# Tuning a two-helix minibinder against a DUF1492 protein

A phenylalanine stands out on one helix of our target, a DUF1492 domain-containing protein. Its greasy ring sits in a long site otherwise rich in charged side chains. Here we rank variants of a 68-residue minibinder modelled against that site.

Target sequence: MNEPTKSEKRLINSARKYLEPVKTVDEQIKSIAKEIEQLRCNITSISAIDYSKDKVSGGGVPCGLENSVARFIDTEKEQRRRIDELSEYKCDVINTINSLTEEIGGTMLRYEYLLGMSAKQAHSVFENQFNERQAMRYKEKALIEIGRLKCQ

Starting binder: SIKEVKKKKREIMAKIDKASDEYGAAGASGDKDKMMQAFALALQAFFEMSEQYALLQQLRDERIKAAQ

Predicted starting complex, target first:
């Protein structure tokens, strides 16, 4: 088995940096979605209270409520933009891994980065066909391909 | 399809932008009933957006499983 060159090692490292954040995308999106739900509950409660009080007074809009709702709309739009960026990034990773010509290495990357396996578990998928060193080499070929596609 | 989800998300964002503009205009005129209507429309559009994200997540998961 051939060791990667210095140039290939740089591509491998770059590909790992491109891939690693995908492991936490779903957790980040879930966290942002919970923040959005909290914002909705808070502003709905505040606006119901302030709207009731000010109807009796004959129609002035409370300055605090108007600013709070405007800020809520802007905040939720920003949080949606963050979700969209994370979602587009994950779609890009899925498409990149699925497009690889190195199919054995691509399968290991799918298990490790998209399906939540450890690197060791992902390598063992092929344990009846090759040893750990051979599995690592197939994975490195796939990472080099990703490095060339996404990281140059 | 993912393409249809992305198209729907753009349509919903346009609804959010329109509701935001209507809220500002109603606030400038002091019309609390129109402000509440615009706020409700914005909340409804944000809920619709949450549904599209959930569908997109399901479609992505299917694509991962189908690639063997």
């Amino acid at each position: 088995m051939n060791e990667p060159t210095k140039s290939e090692k740089r591509l491998i490292n770059s590909a790992r940096k491109y891939l690693e954040p995908v492991k936490t995308v779903d957790e980040q999106i879930k966290s942002i979605a919970k923040e959005i739900e909290q914002l909705r509950c808070n502003i709905t409660s505040i606006s119901a209270i302030d709207y009731s009080k000010d109807k009796v007074s004959g129609g002035g809009v409370p300055c605090g409520l108007e600013n709070s709702v405007a800020r809520f709309i802007d905040t939720e739009k920003e949080q949606r933009r963050r979700i969209d960026e994370l979602s587009e990034y994950k779609c890009d990773v899925i498409n990149t891994i699925n497009s690889l010509t190195e199919e054995i290495g691509g399968t290991m990357l799918r298990y490790e980065y998209l399906l939540g396996m450890s690197a060791k578990q992902a390598h063992s998928v092929f344990e009846n066909q090759f040893n750990e060193r051979q599995a690592m080499r197939y994975k490195e070929k796939a990472l080099i391909e990703i490095g060339r596609l996404k990281c140059q | 399809s993912i393409k249809e989800v992305k198209k729907k998300k753009r349509e919903i964002m346009a609804k959010i932008d329109k509701a935001s503009d209507e809220y500002g205009a109603a606030g400038a005129s002091g019309d609390k009933d129109k402000m509440m209507q615009a706020f409700a429309l914005a909340l409804q559009a944000f809920f619709e957006m949450s549904e599209q994200y959930a569908l997109l997540q399901q479609l992505r998961d299917e694509r991962i499983k189908a690639a063997q």

Each step mutates the best design so far, called the template, and is compared with it. Every structure and every change in binding comes from a computer prediction, with nothing measured at the bench.

## Step 1: Y53D

Q: Y53, on the binder's second helix, rests against target I83. What does an aspartate do there?

A: The variant ranks far higher and becomes the template. D53 forms a salt bridge with target R80, a gain that apparently outweighs both the lost packing and the nearby negative charge of target D84.

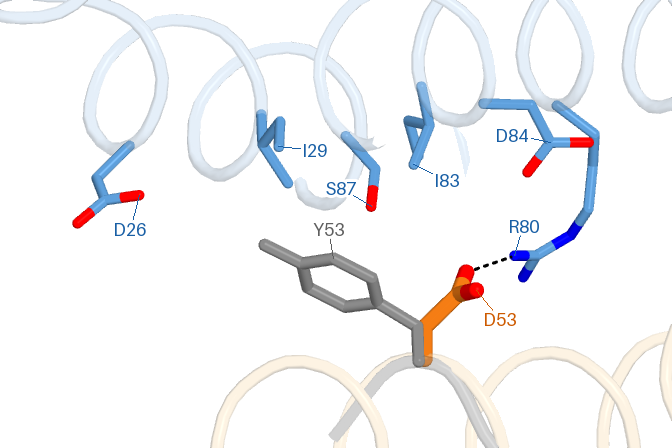
Y53D near target R80, I83 and D84, with the old side chain gray, the new one orange and target residues blue. Dashes in these pictures mark polar contacts in a single prediction; the discussion ignores those that don't recur across predictions.

## Step 2: M35R and L43I

Q: On the second helix, M35 touches target E66 and L43 touches target F72. How do arginine and isoleucine fare in their places?

A: The pair scores far below the template and is dropped. R35 pairs with target E66 and touches target V61, while I43 still meets target F72. However, binder A42 and F46 lose their hold on target I73. The central packing may have shifted, though either mutation could be responsible.

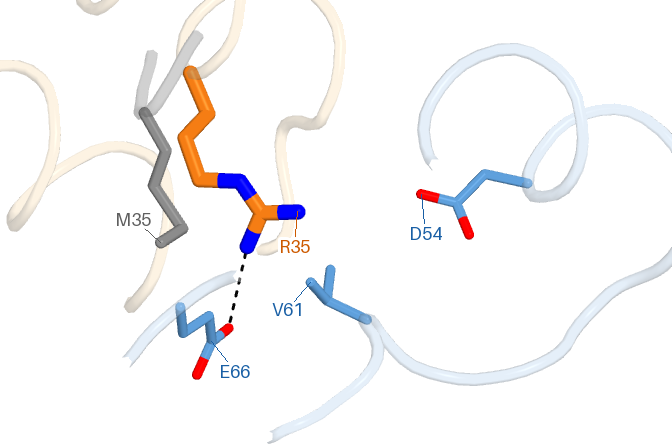
M35R beside target D54, V61 and E66.

## Step 3: K9T

Q: K9, on the first helix, makes a salt bridge with target D84. What happens with threonine?

A: By the model, this design is far less likely to bind, so K9 stays. The binder can no longer be placed reliably on the target. Threonine is short and neutral, making the loss of that bridge a plausible cause.

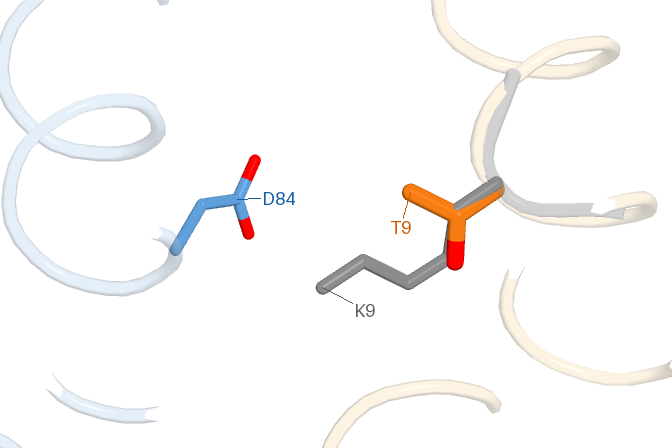
K9T overlaid on the template's pose, with target D84.

## Step 4: L43D

Q: Binder L43 lies against the ring of target F72. How does aspartate compare?

A: It ranks far worse, and the template keeps leucine. D43 only grazes target R40, and binder F46 loses contact with target F72. A charge beside a hydrophobic patch probably pays for shedding water without finding a good partner in return.

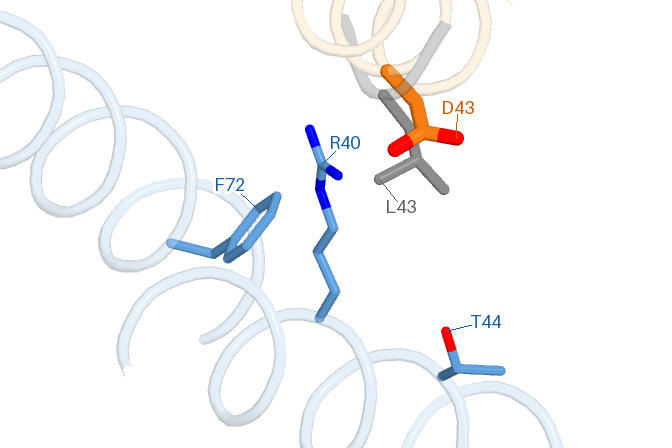
L43D among target R40, T44 and F72.

## Step 5: K9Y and F46E

Q: Binder K9 pairs with target D84. F46, on the second helix, covers target F72, I73, E76 and K77 and has a backbone hydrogen bond with target R40. What if they become tyrosine and glutamate?

A: The design ranks far lower and is set aside. Its predicted placement is too uncertain to read contacts from. Replacing K9 was already costly on its own, so we cannot tell how much F46E contributes.

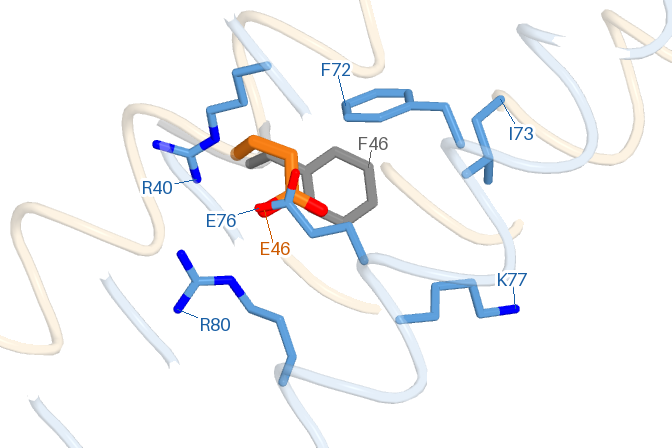
F46E overlaid on the template's pose, with target R40, F72, I73, E76 and K77.

## Step 6: M35K

Q: Binder M35 leans on target E66. What does lysine make of that neighbor?

A: It scores below the template, so methionine remains. K35 keeps the contact and adds a salt bridge to target E66, while binder K32 slips off target G60. Both arginine and lysine form this bridge in lower-ranking designs, perhaps because a charge pair open to water is worth little.

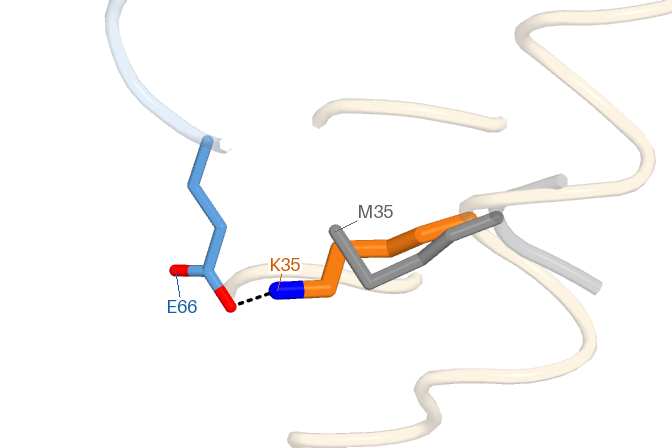
M35K next to target E66.

## Step 7: D17H

Q: D17, on the first helix, forms a salt bridge with target K77. How does histidine do?

A: The model finds this variant far less likely to bind, and D17 is retained. No dependable arrangement of the complex emerges, so the contacts cannot say whether the trouble is the missing charge or histidine itself.

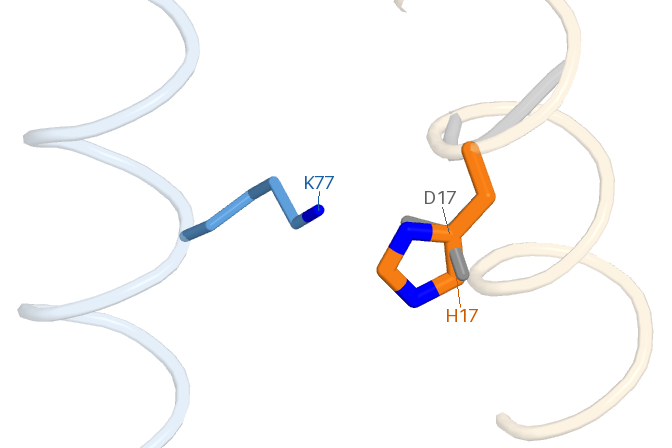
D17H overlaid on the template's pose, with target K77.

## Step 8: F39V and L43M

Q: F39, on the second helix, nestles among target I43, V69 and F72, and binder L43 shares that last contact. What do valine and methionine bring?

A: Together they rank far worse, and neither is kept. M43 reaches target I43 and F72, but V39 merely brushes target I43 and V69. Valine may be too small to fill the space the ring leaves, although this step does not separate the mutations.

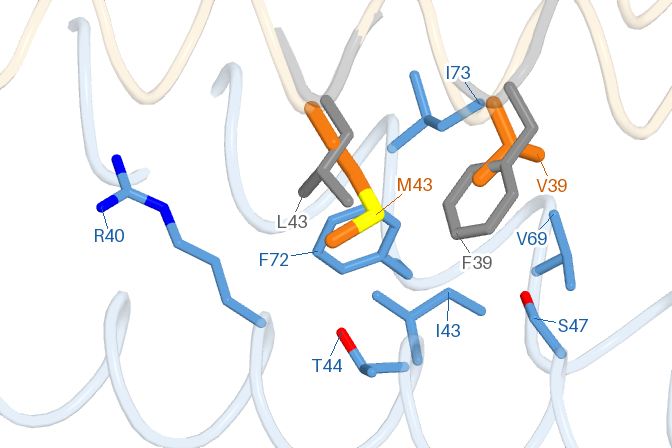
F39V and L43M facing target I43, V69, F72 and I73.

## Step 9: A42M and M49Y

Q: On the second helix, A42 sits against target I73 and M49 against target R80. What follows when both grow larger?

A: The variant scores far below the template, which stands. The model settles on no trustworthy binding position. Extra bulk might hold the helices apart, but there are no contacts to confirm that or to single out either mutation.

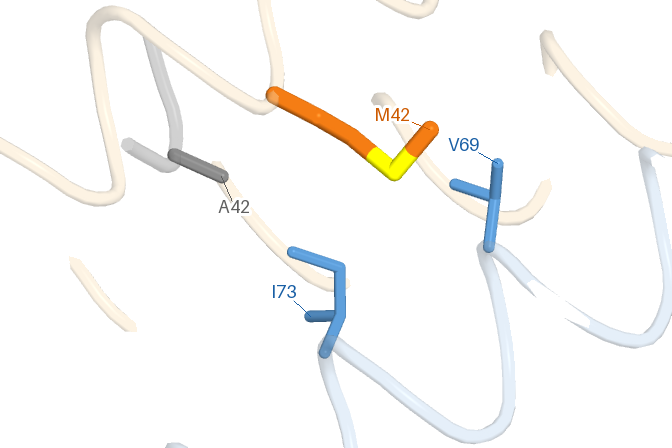
A42M near target V69 and I73.

## Step 10: M13F and R60L

Q: M13, on the first helix, hardly reaches target K77. R60, on the second, pairs with target D26, hydrogen-bonds to target S87 and lies along target K90, C91 and I94. How do phenylalanine and leucine compare?

A: This design ranks higher, and both mutations enter the template. F13 rests on target R80, L60 keeps the contacts with target K90, C91 and I94, and binder Q57 takes over the bond to target S87. Leucine gives up a salt bridge but removes a positive charge beside target K90. That relief, the new ring contact or both could explain the gain.

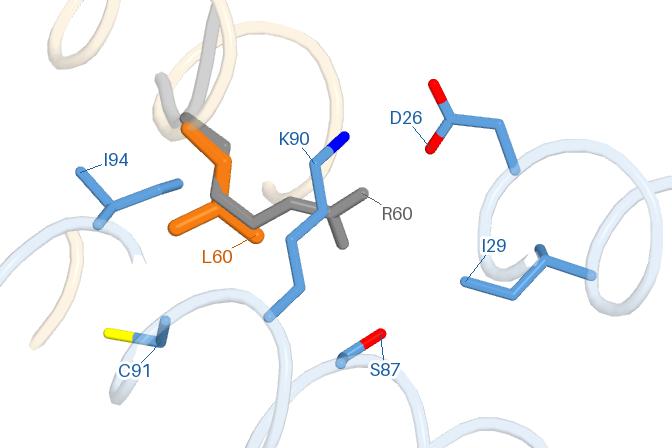
R60L among target D26, S87, K90, C91 and I94.

## Step 11: K32F

Q: K32, early in the second helix, meets a target loop, pairing with its D54, bonding to its G59 backbone and touching its G60 and V61. What does phenylalanine change?

A: The ranking hardly moves, so K32 stays. F32 settles against target V61, P62 and L65, seemingly an even trade of polar contacts for hydrophobic ones.

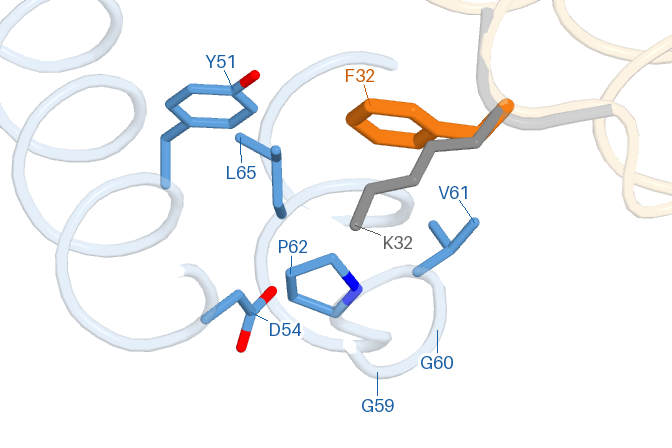
K32F with target D54, G59, G60, V61, P62 and L65.

## Step 12: F47D

Q: F47, on the second helix, lies against target R40. What happens with aspartate?

A: The variant is more likely to bind, by the model, and becomes the template. D47 makes a salt bridge with target R40, although binder F46 loses its backbone bond to that arginine and binder K32 loses its bridge to target D54. As in step 1, an acid seems to suit a nearby target arginine better than an aromatic ring does.

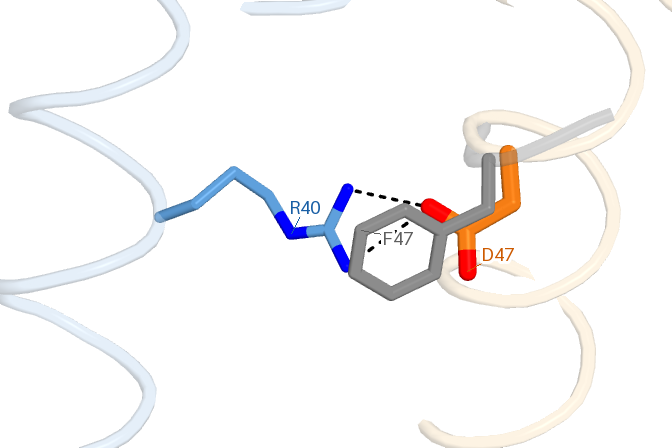
F47D beside target R40.

## Step 13: K6R and F13I

Q: On the first helix, K6 pairs with target E88, and F13 now spans target K77, R80 and R81. How do arginine and isoleucine fare?

A: They score about level with the template, which is unchanged. R6 preserves the salt bridge, while I13 makes no lasting contact. Unless the mutations offset each other, the ring at position 13 appears dispensable.

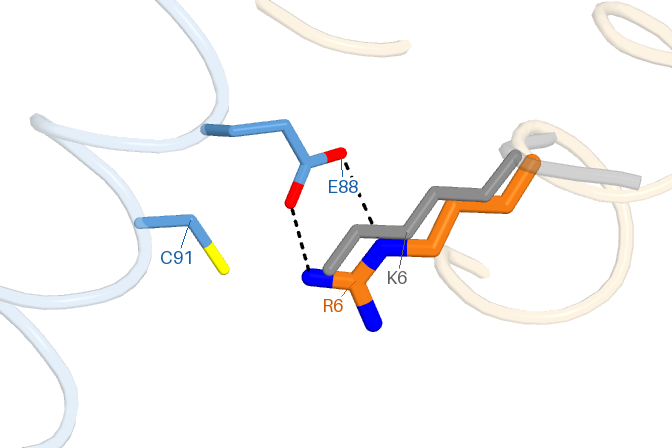
K6R near target E88 and C91.

## Step 14: A67M

Q: A67, at the end of the second helix, just skims target N98 and R110. What does methionine do here?

A: It ranks about the same and is not carried forward. M67 lies against both residues and makes a backbone hydrogen bond with target R110. Meanwhile binder I64 loses target R110 and binder F39 loses target I43, so gains and losses may cancel.

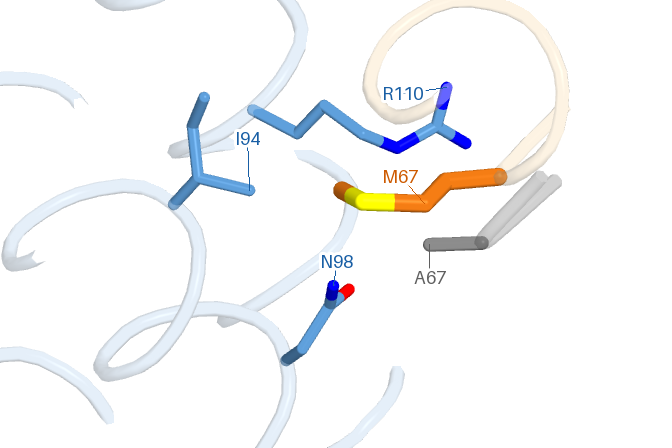
A67M with target I94, N98 and R110.

## Step 15: D17Y and F46N

Q: Binder D17 pairs with target K77, and binder F46 covers target F72, I73, E76 and K77. What if they become tyrosine and asparagine?

A: The model rates the result about as likely to bind, and the template holds. Y17 leans on target K77. N46 touches target F72 and E76, with a backbone hydrogen bond to the latter and a hydrogen bond to target R80. These contacts may make up for the old ones. Since the bridge at position 17 can be spared here, lost charge alone may not explain D17H.

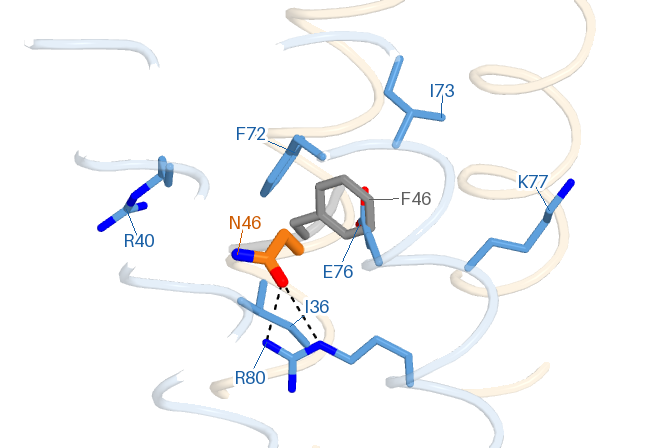
F46N among target F72, I73, E76, K77 and R80.

## Step 16: R63L

Q: R63, late in the second helix, touches target I94 and hydrogen-bonds to target N95. How does leucine compare?

A: The designs roughly tie, and R63 remains. L63 still meets target I94 and makes a backbone hydrogen bond with target N98, suggesting that this position needs no positive charge.

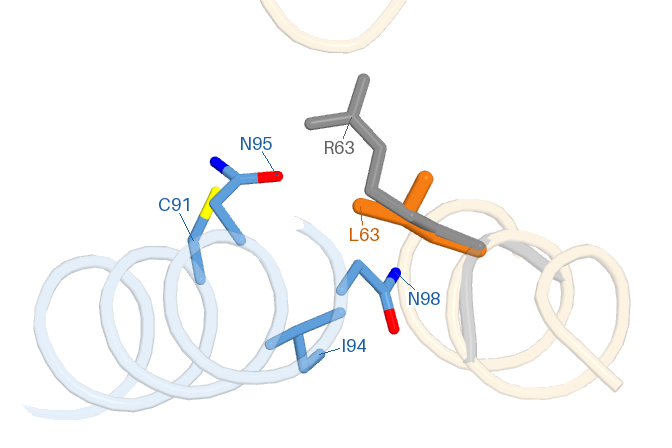
R63L beside target C91, I94, N95 and N98.

## The final template: M13F, F47D, Y53D and R60L

The best design in the series carries these four mutations and ranks far above the starting binder, with a confidently predicted interface.

Final binder: SIKEVKKKKREIFAKIDKASDEYGAAGASGDKDKMMQAFALALQAFDEMSEQDALLQQLLDERIKAAQ

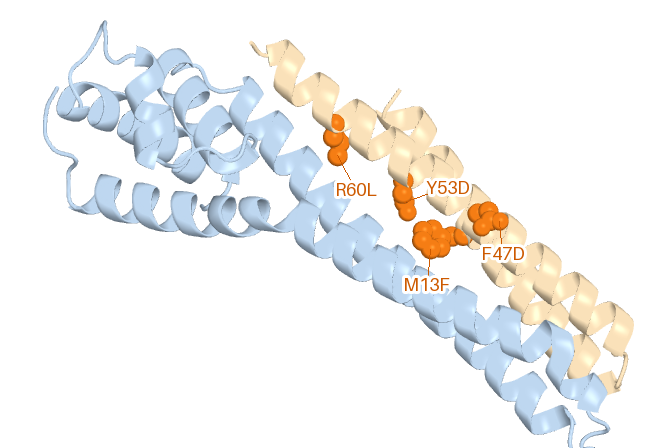
The final complex, with the target pale blue, the binder pale orange and side chains that differ from the start as orange spheres.

## What this target wants from a binder

The predictions favor a hydrophobic center, with binder F39, A42 and L43 against target I43, V69, F72 and I73. Avoid aspartate at binder position 43. Shrinking F39 or enlarging A42 and M49 also looks risky, though that evidence comes from paired mutations. Binder F46 joins this patch, but asparagine is tolerated there alongside D17Y.

Around the center, the model prefers well-placed charges: acids at binder positions 47 and 53 for target R40 and R80, and lysine at position 9 for target D84. An added salt bridge is not always rewarded, since methionine outranks lysine at binder position 35. At position 17, aspartate is strongly favored over histidine.

Toward the binder's far end, the favored design sets hydrophobic L60 and I64 against the surface around target I94, with L60 tested only in company with M13F. Binder positions 6, 13, 32, 63 and 67 look more forgiving, each accepting an alternative side chain with little change in predicted binding.